The target is a DUF4625 domain-containing protein from Bacteroidota. Its site is a group of beta strands with their adjoining loops, plus a helical stretch near the N-terminus.

Target sequence: MKTLSRNILAAIIIGSTLFLNACKKDNPVPEVNQEEFDGAVFNFIELEGHDDHFHETTDTTKVILKADGSASPSHMHLTEGHTYKLLINIFKNNRIINQEFIDEGDIHQFFFIPSKPDYIKYTYLDRDKNDRPIGFVGNVEVLKADNGAFDFKVVLRHGLNKAHSAAQAWDNANYSQAGGATDMEAEFEIHPSEHDGHDHEDH

The starting design is an 80-residue helical minibinder: SLNEEIKEELQKIIEELEEEIEKLENIQTIIQQLLEEAKNSGENTEGLQEELVRLFRAVDIIISMKEVLIGKIEYIQKKL

Structure prediction before any mutation:
Amino acid sequence: MKTLSRNILAAIIIGSTLFLNACKKDNPVPEVNQEEFDGAVFNFIELEGHDDHFHETTDTTKVILKADGSASPSHMHLTEGHTYKLLINIFKNNRIINQEFIDEGDIHQFFFIPSKPDYIKYTYLDRDKNDRPIGFVGNVEVLKADNGAFDFKVVLRHGLNKAHSAAQAWDNANYSQAGGATDMEAEFEIHPSEHDGHDHEDH
Amino acid sequence: SLNEEIKEELQKIIEELEEEIEKLENIQTIIQQLLEEAKNSGENTEGLQEELVRLFRAVDIIISMKEVLIGKIEYIQKKL
């Protein structure tokens, strides 16, 4: 084993260890009220490849849901013909608390409601113990880029009947027919950009 | 007040996150330099590239936590 290869391996191990320690850092947060989130982050990670062979890139566009319920930025850009991995992280007390919802995944589901149909396709990539979708991880494919932006509403439901017909589509604006209550709601504007004139690079 | 104490604690946490971000970004720079040296010497770099992507993702998560806490301070200030 060459000395350079050992140094590269050591740098990877040190970097990974420091990251794990930073992610596990237990910073005290004052306990005033225990009823609300501090915020959420919607990460749109650009994927490279084709439908059955994607890998993540370092190109990320994100939107922050602030404690006051507003999105920052309130608008963002995605590219027609591209697919993005959408990761949602919910923050409370200086921690990601996704696991609390995942532990009760059979009563939690995200819905993703664009104001213009047919501009995106969302696919759930995470499932609860009954093999029903949750929505902390999914893919967003941008299908169209004509004539401006659309509003994108993200809703986390709690206590819903996930077997109900109203819970079967990711974009069902009538999700409340499955019962439950809203845990989190965000809305921001997506501005799709044309990839390359009339055609995608894959044409 | 209690809200002012909460703001002060959140500011301390933000400062700690900023220090961690700086450390991790320095490590990213070192790994990028080692990656370039490995490429110049003809070594296989696929594993190192994958770890660099993971490190970028991790740093972005910590930056996002800082941004969320800044938003929380703004929210508390608005209520004061």
């Amino acid at each position: 084993m060459k000395t350079l290869s050992r140094n590269i391996l050591a740098a990877i191990i040190i970097g990974s260890t420091l990251f794990l320690n930073a992610c596990k850092k237990d910073n005290p947060v004052p306990e005033v009220n225990q009823e609300e989130f501090d915020g959420a982050v919607f990460n749109f990670i650009e994927l490279e490849g084709h439908d059955d062979h994607f890998h993540e890139t370092t190109d990320t566009t994100k939107v922050i849901l602030k404690a006051d319920g507003s999105a920052s930025p309130s608008h963002m850009h995605l590219t027609e013909g591209h697919t993005y991995k959408l990761l949602i992280n919910i923050f409370k007390n200086n921690r990601i608390i996704n696991q609390e919802f995942i532990d009760e995944g059979d009563i939690h589901q995200f819905f993703f409601i664009p104001s213009k149909p047919d501009y995106i396709k969302y696919t759930y990539l995470d499932r609860d113990k009954n093999d029903r979708p949750i929505g902390f991880v999914g893919n967003v494919e941008v299908l169209k880029a004509d004539n401006g932006a659309f509003d994108f509403k993200v809703v986390l439901r709690h206590g819903l009947n996930k077997a109900h017909s109203a819970a079967q589509a990711w974009d069902n604006a009538n999700y409340s027919q499955a019962g439950g209550a809203t845990d989190m709601e965000a809305e921001f504007e997506i501005h799709p950009s044309e990839h390359d004139g009339h055609d995608h690079e894959d044409h | 007040s209690l809200n002012e104490e909460i703001k002060e604690e959140l500011q301390k946490i933000i400062e700690e996150l900023e220090e961690e971000i700086e450390k991790l970004e320095n490590i990213q720079t070192i790994i990028q330099q080692l990656l370039e040296e490995a490429k110049n010497s003809g070594e296989n770099t696929e594993g190192l590239q994958e770890e660099l992507v993971r490190l970028f993702r991790a740093v972005d998560i910590i930056i996002s936590m800082k941004e969320v806490l800044i938003g929380k301070i703004e929210y508390i200030q608005k209520k004061l």

All structures and binding outcomes here are computed, not measured. Each trial makes one swap in the parent, the best binder so far.

Trial 1 is R57H, in helix 2. The arginine touches target I45, forms a salt bridge with E56, and hydrogen-bonds to T60 and the T57 backbone. The variant is predicted to bind more tightly and becomes the parent. Histidine keeps only the I45 and T57 contacts, while binder E43, V53 and I61 pick up target M1, E56 and F19, respectively. A shorter side chain may let the binder settle closer.

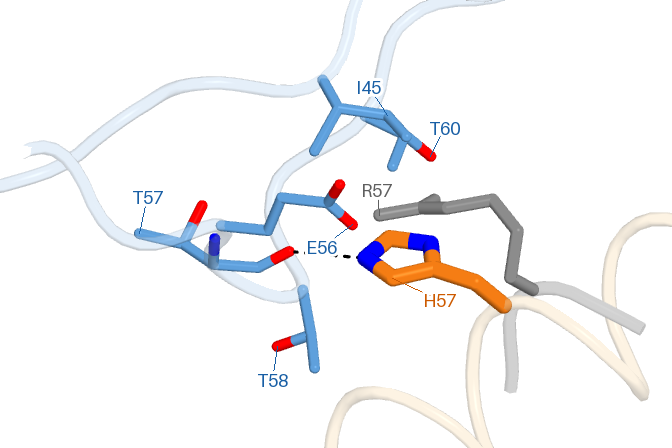
R57H beside target I45, E56, T57, T58 and T60, with the old side chain gray, the new one orange and target residues blue. Dashes in these pictures mark polar contacts in a single prediction; the text counts only contacts that most of the models share.

Trial 2, E20M, replaces a helix 1 glutamate resting against target A22. The swap is predicted to weaken binding greatly. No reliable bound arrangement emerges, and that small contact does not explain so large a loss.

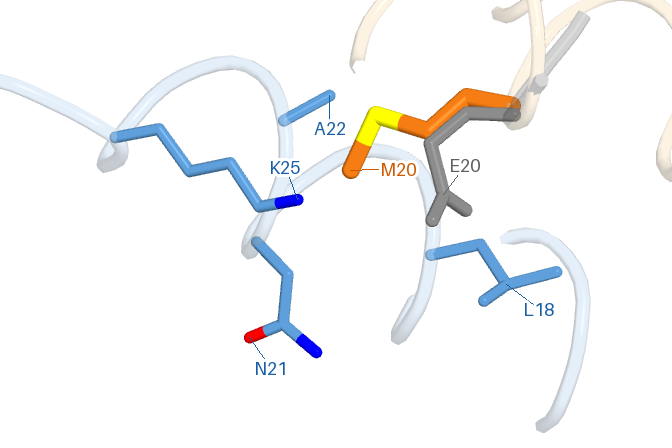
E20M overlaid on the parent's pose, near target L18, N21, A22 and K25.

In trial 3, I13Q changes a helix 1 residue touching target N94. Predicted binding is about the same, so the parent stays. Glutamine still meets N94. The binder shifts, bringing its L17 to target N94 and its I61 and S64 to target F91, while I61 leaves target F19. The N94 contact apparently does not need a hydrophobic partner.

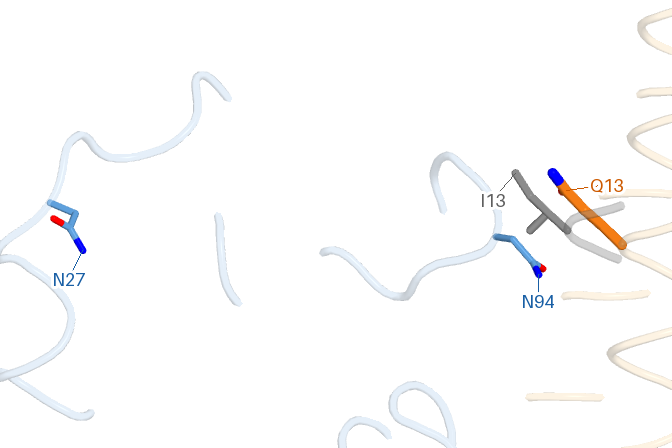
I13Q with target N27 and N94.

Trial 4 makes E9Y at a helix 1 position with no lasting target contact. The variant is an equivalent predicted binder and is not kept. Tyrosine lies against target N27, P28 and V29 and hydrogen-bonds to the N27 backbone. Binder L2 also reaches target V32, and binder K78 pairs with target D68. Added contacts alone do not ensure a better prediction.

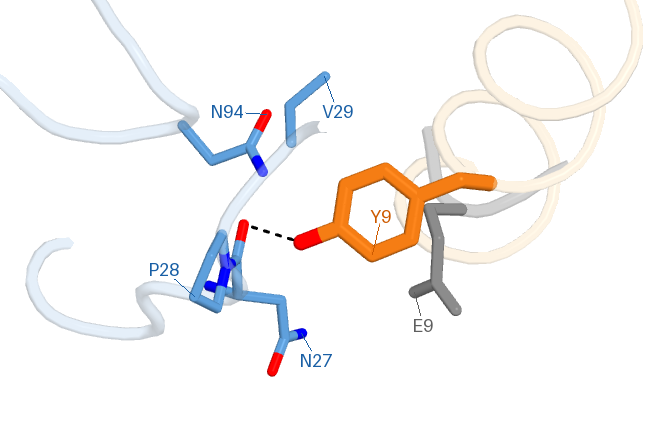
E9Y with target N27, P28, V29 and N94.

Trial 5 is L24Q, where the helix 1 leucine leans on target G15 and L18. Predicted binding hardly changes, and the parent stands. Glutamine finds no steady partner, and the binder shifts, parting its E43 from target M1. These contacts seem dispensable.

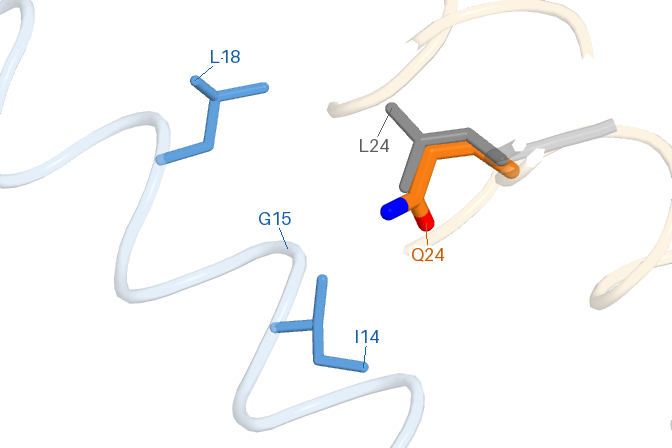
L24Q near target I14, G15 and L18.

Trial 6, S64I, replaces a helix 2 serine that sits against target V41 and hydrogen-bonds to K62. The result is a far poorer predicted binder. Isoleucine touches target G39, V41 and F91, but the binder docks differently. The lost hydroxyl, the added bulk or both may be responsible.

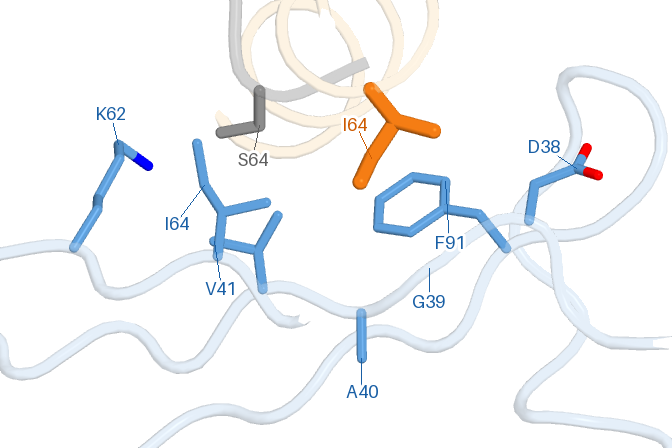
S64I among target residues including G39, V41, K62 and F91.

Trial 7 is M65A, at a helix 2 methionine lying across target F91, N94 and R95. The swap is predicted to strengthen binding and joins R57H in the parent. Alanine touches only F91, and the binder shifts. Binder Q32 now meets and hydrogen-bonds to target T58, and binder K78 forms a salt bridge with target D68. Binder I13, E43 and E51 release target N94, M1 and I12, respectively. Removing bulk may let the helix seat better along the strands.

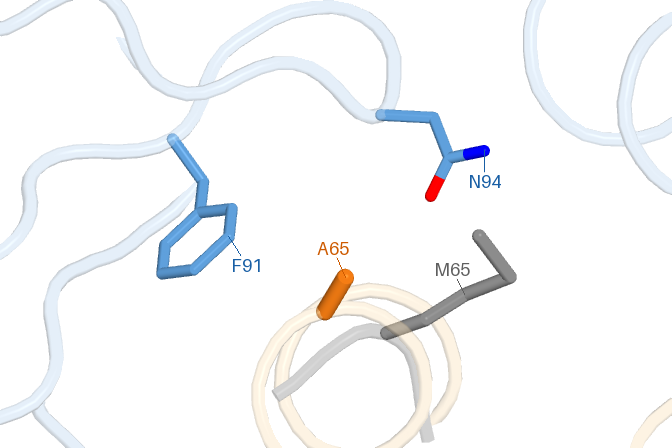
M65A with target F91 and N94, the earlier binder overlaid on the new pose.

In trial 8, V68Y changes a helix 2 valine nestled against target D38, G39 and F91. The variant is predicted to bind far more weakly. It cannot be placed with confidence, plausibly because tyrosine is too large for a spot so near the target's backbone.

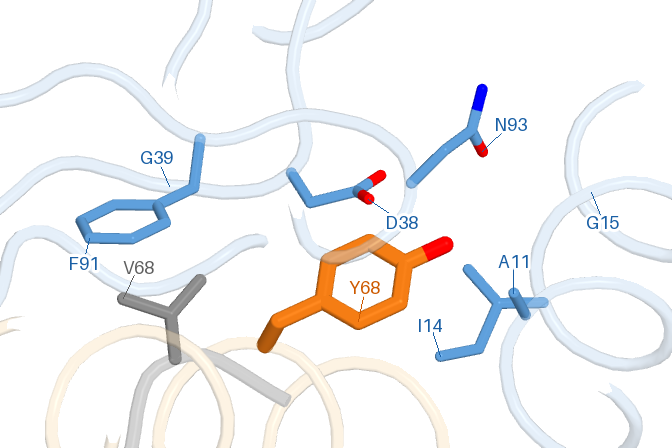
V68Y overlaid on the parent's pose, with target residues including D38, G39 and F91.

Trial 9 makes D60E in helix 2. The aspartate hydrogen-bonds to target N43 and rests against K62 in a salt bridge. Predicted binding weakens sharply, leaving no dependable complex. Since the charge is unchanged, glutamate's extra carbon may carry the carboxylate out of register with its partners.

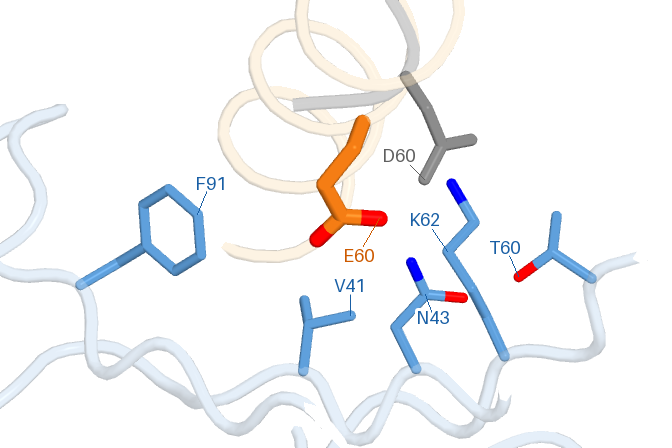
D60E overlaid on the parent's pose, with target V41, N43, T60, K62 and F91.

Trial 10, V53I, alters a helix 2 valine touching target E56. This is a much poorer predicted binder, with no well-defined placement. Space beside the target loop may be too tight for even one more carbon.

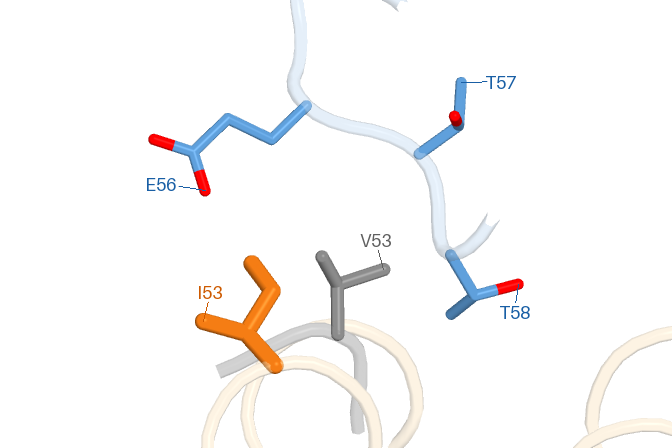
V53I overlaid on the parent's pose, beside target E56, T57 and T58.

Trial 11 is L17T, at a helix 1 leucine without a steady target partner. Predicted binding stays level, and the swap is not kept. Threonine also stays clear of the target, which probably explains the tolerance, though a shift brings binder S64 to target F91.

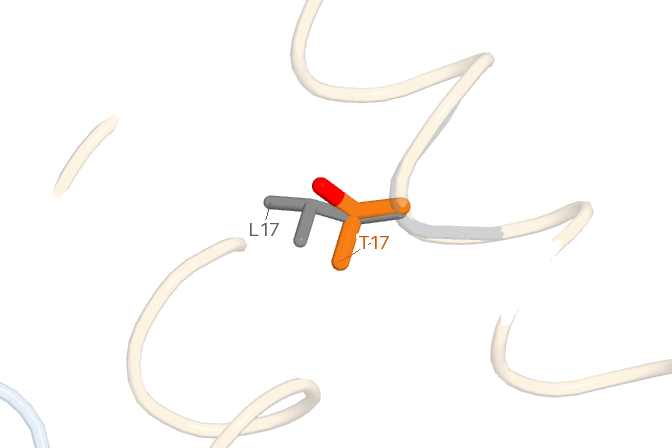
L17T, the earlier binder overlaid on the new pose, with no target residue near enough to draw.

In trial 12, Y75M replaces a helix 2 tyrosine lying on target loop residues A67 and D68. The variant is predicted to bind much more weakly, and its position is uncertain. A flexible methionine may be a poor substitute for the broad, rigid ring.

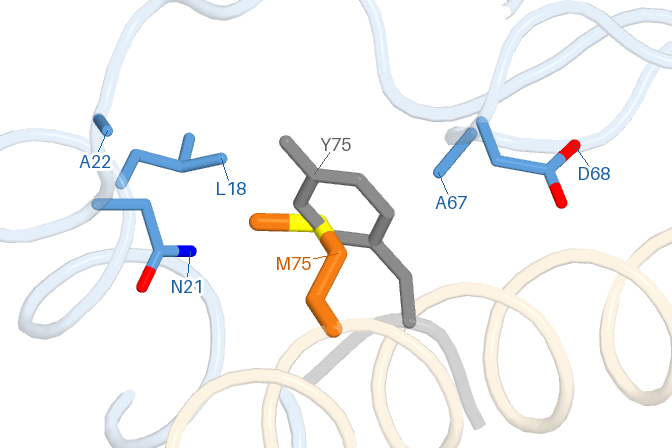
Y75M overlaid on the parent's pose, with target residues including A67 and D68.

Trial 13, Q32M, changes the helix 1 glutamine that touches and hydrogen-bonds to target T58. The swap is predicted to weaken binding severely, and no clear docking remains. Methionine is similar in size but lacks the amide, which suggests that the hydrogen bond matters.

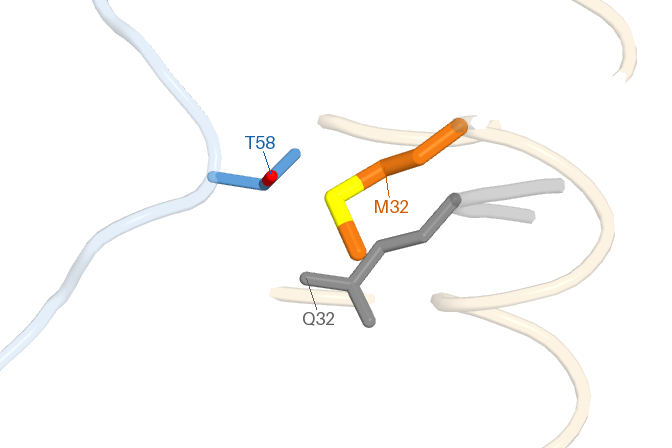
Q32M overlaid on the parent's pose, beside target T58.

Trial 14 makes K12P, where the helix 1 lysine only grazes target R6. The variant is predicted to bind about as well, and the parent is retained. Proline also just brushes R6, and a shift puts binder S64 against target F91. Proline usually strains a helix, so the tolerance may reflect this position's marginal role.

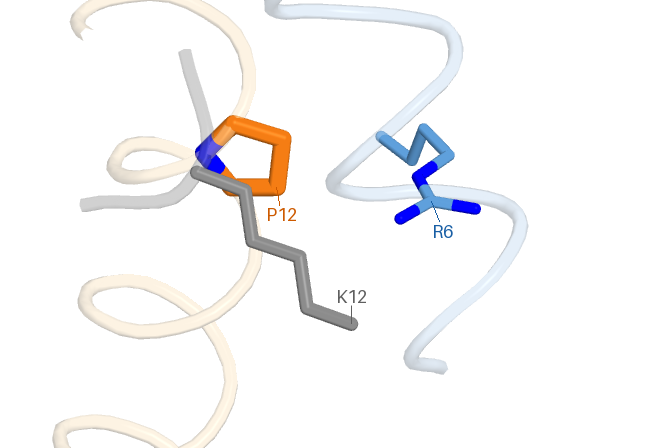
K12P near target R6.

Trial 15 is D60Y, at the binder aspartate that engages target N43 and K62. It gives a far poorer predicted binder with no trustworthy pose. Tyrosine removes the charge and adds bulk. Together with D60E, this suggests that the position needs a short side chain, probably an acidic one.

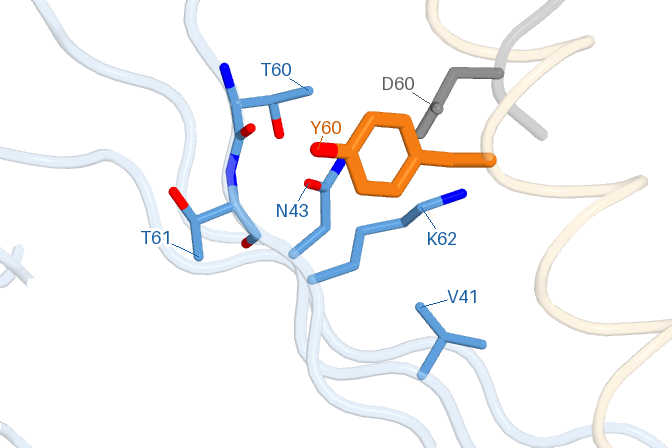
D60Y overlaid on the parent's pose, with target V41, N43, T60, T61 and K62.

Trial 16, I76F, replaces a helix 2 isoleucine with no persistent target contact. Predicted binding is essentially unchanged, so the swap is dropped. Phenylalanine reaches target I12, and the binder shifts, its S64 meeting target F91. These additions appear to contribute little overall.

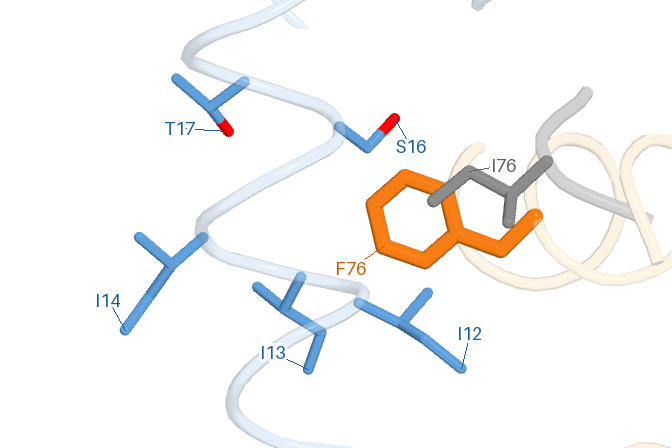
I76F near target I12, I13, I14, S16 and T17.

Trial 17 is E20Q. In the current parent, this helix 1 glutamate has no steady hold on the target. The variant is predicted to bind far more weakly and cannot be reliably placed. The contacts do not explain this. E20M also removed the negative charge, so a longer-range electrostatic role is possible.

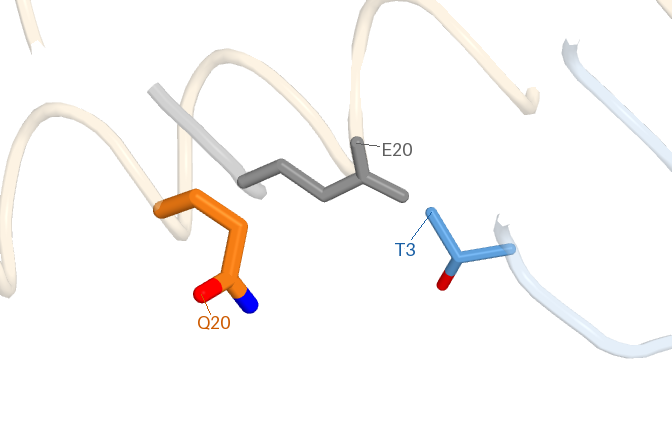
E20Q overlaid on the parent's pose, near target T3.

The best design carries R57H and M65A. It is a far better predicted binder than the start, with a confidently modelled interface.

Final sequence: SLNEEIKEELQKIIEELEEEIEKLENIQTIIQQLLEEAKNSGENTEGLQEELVRLFHAVDIIISAKEVLIGKIEYIQKKL

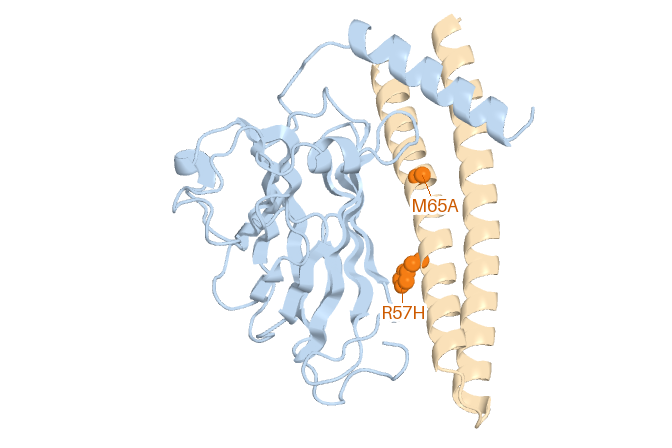
The final complex, with the target pale blue, the binder pale orange and the side chains changed by R57H and M65A as orange spheres.

The predictions favor a binder that lays helix 2 closely across the target's strands, using compact side chains. Binder V53 meets target E56, H57 meets target I45 and T57, A65 meets target F91, and V68 meets target D38, G39 and F91. Binder position 60 favors aspartate for target N43 and K62, and position 64 a small hydroxyl residue for target V41 and K62.

Around this center, the predictions favor an amide at binder 32 for target T58 and an aromatic ring at binder 75 for target A67 and D68. Modelled salt bridges join binder E16, E67, K72, E74 and K78 to target R6, K62, D38, K66 and D68, respectively, though no swap tests them directly. To preserve predicted binding, avoid enlarging binder positions 53, 60, 64 and 68, putting methionine at 32 or 75, or neutralizing E20. Extra aromatic contacts at binder 9 and 76 bring no clear predicted gain.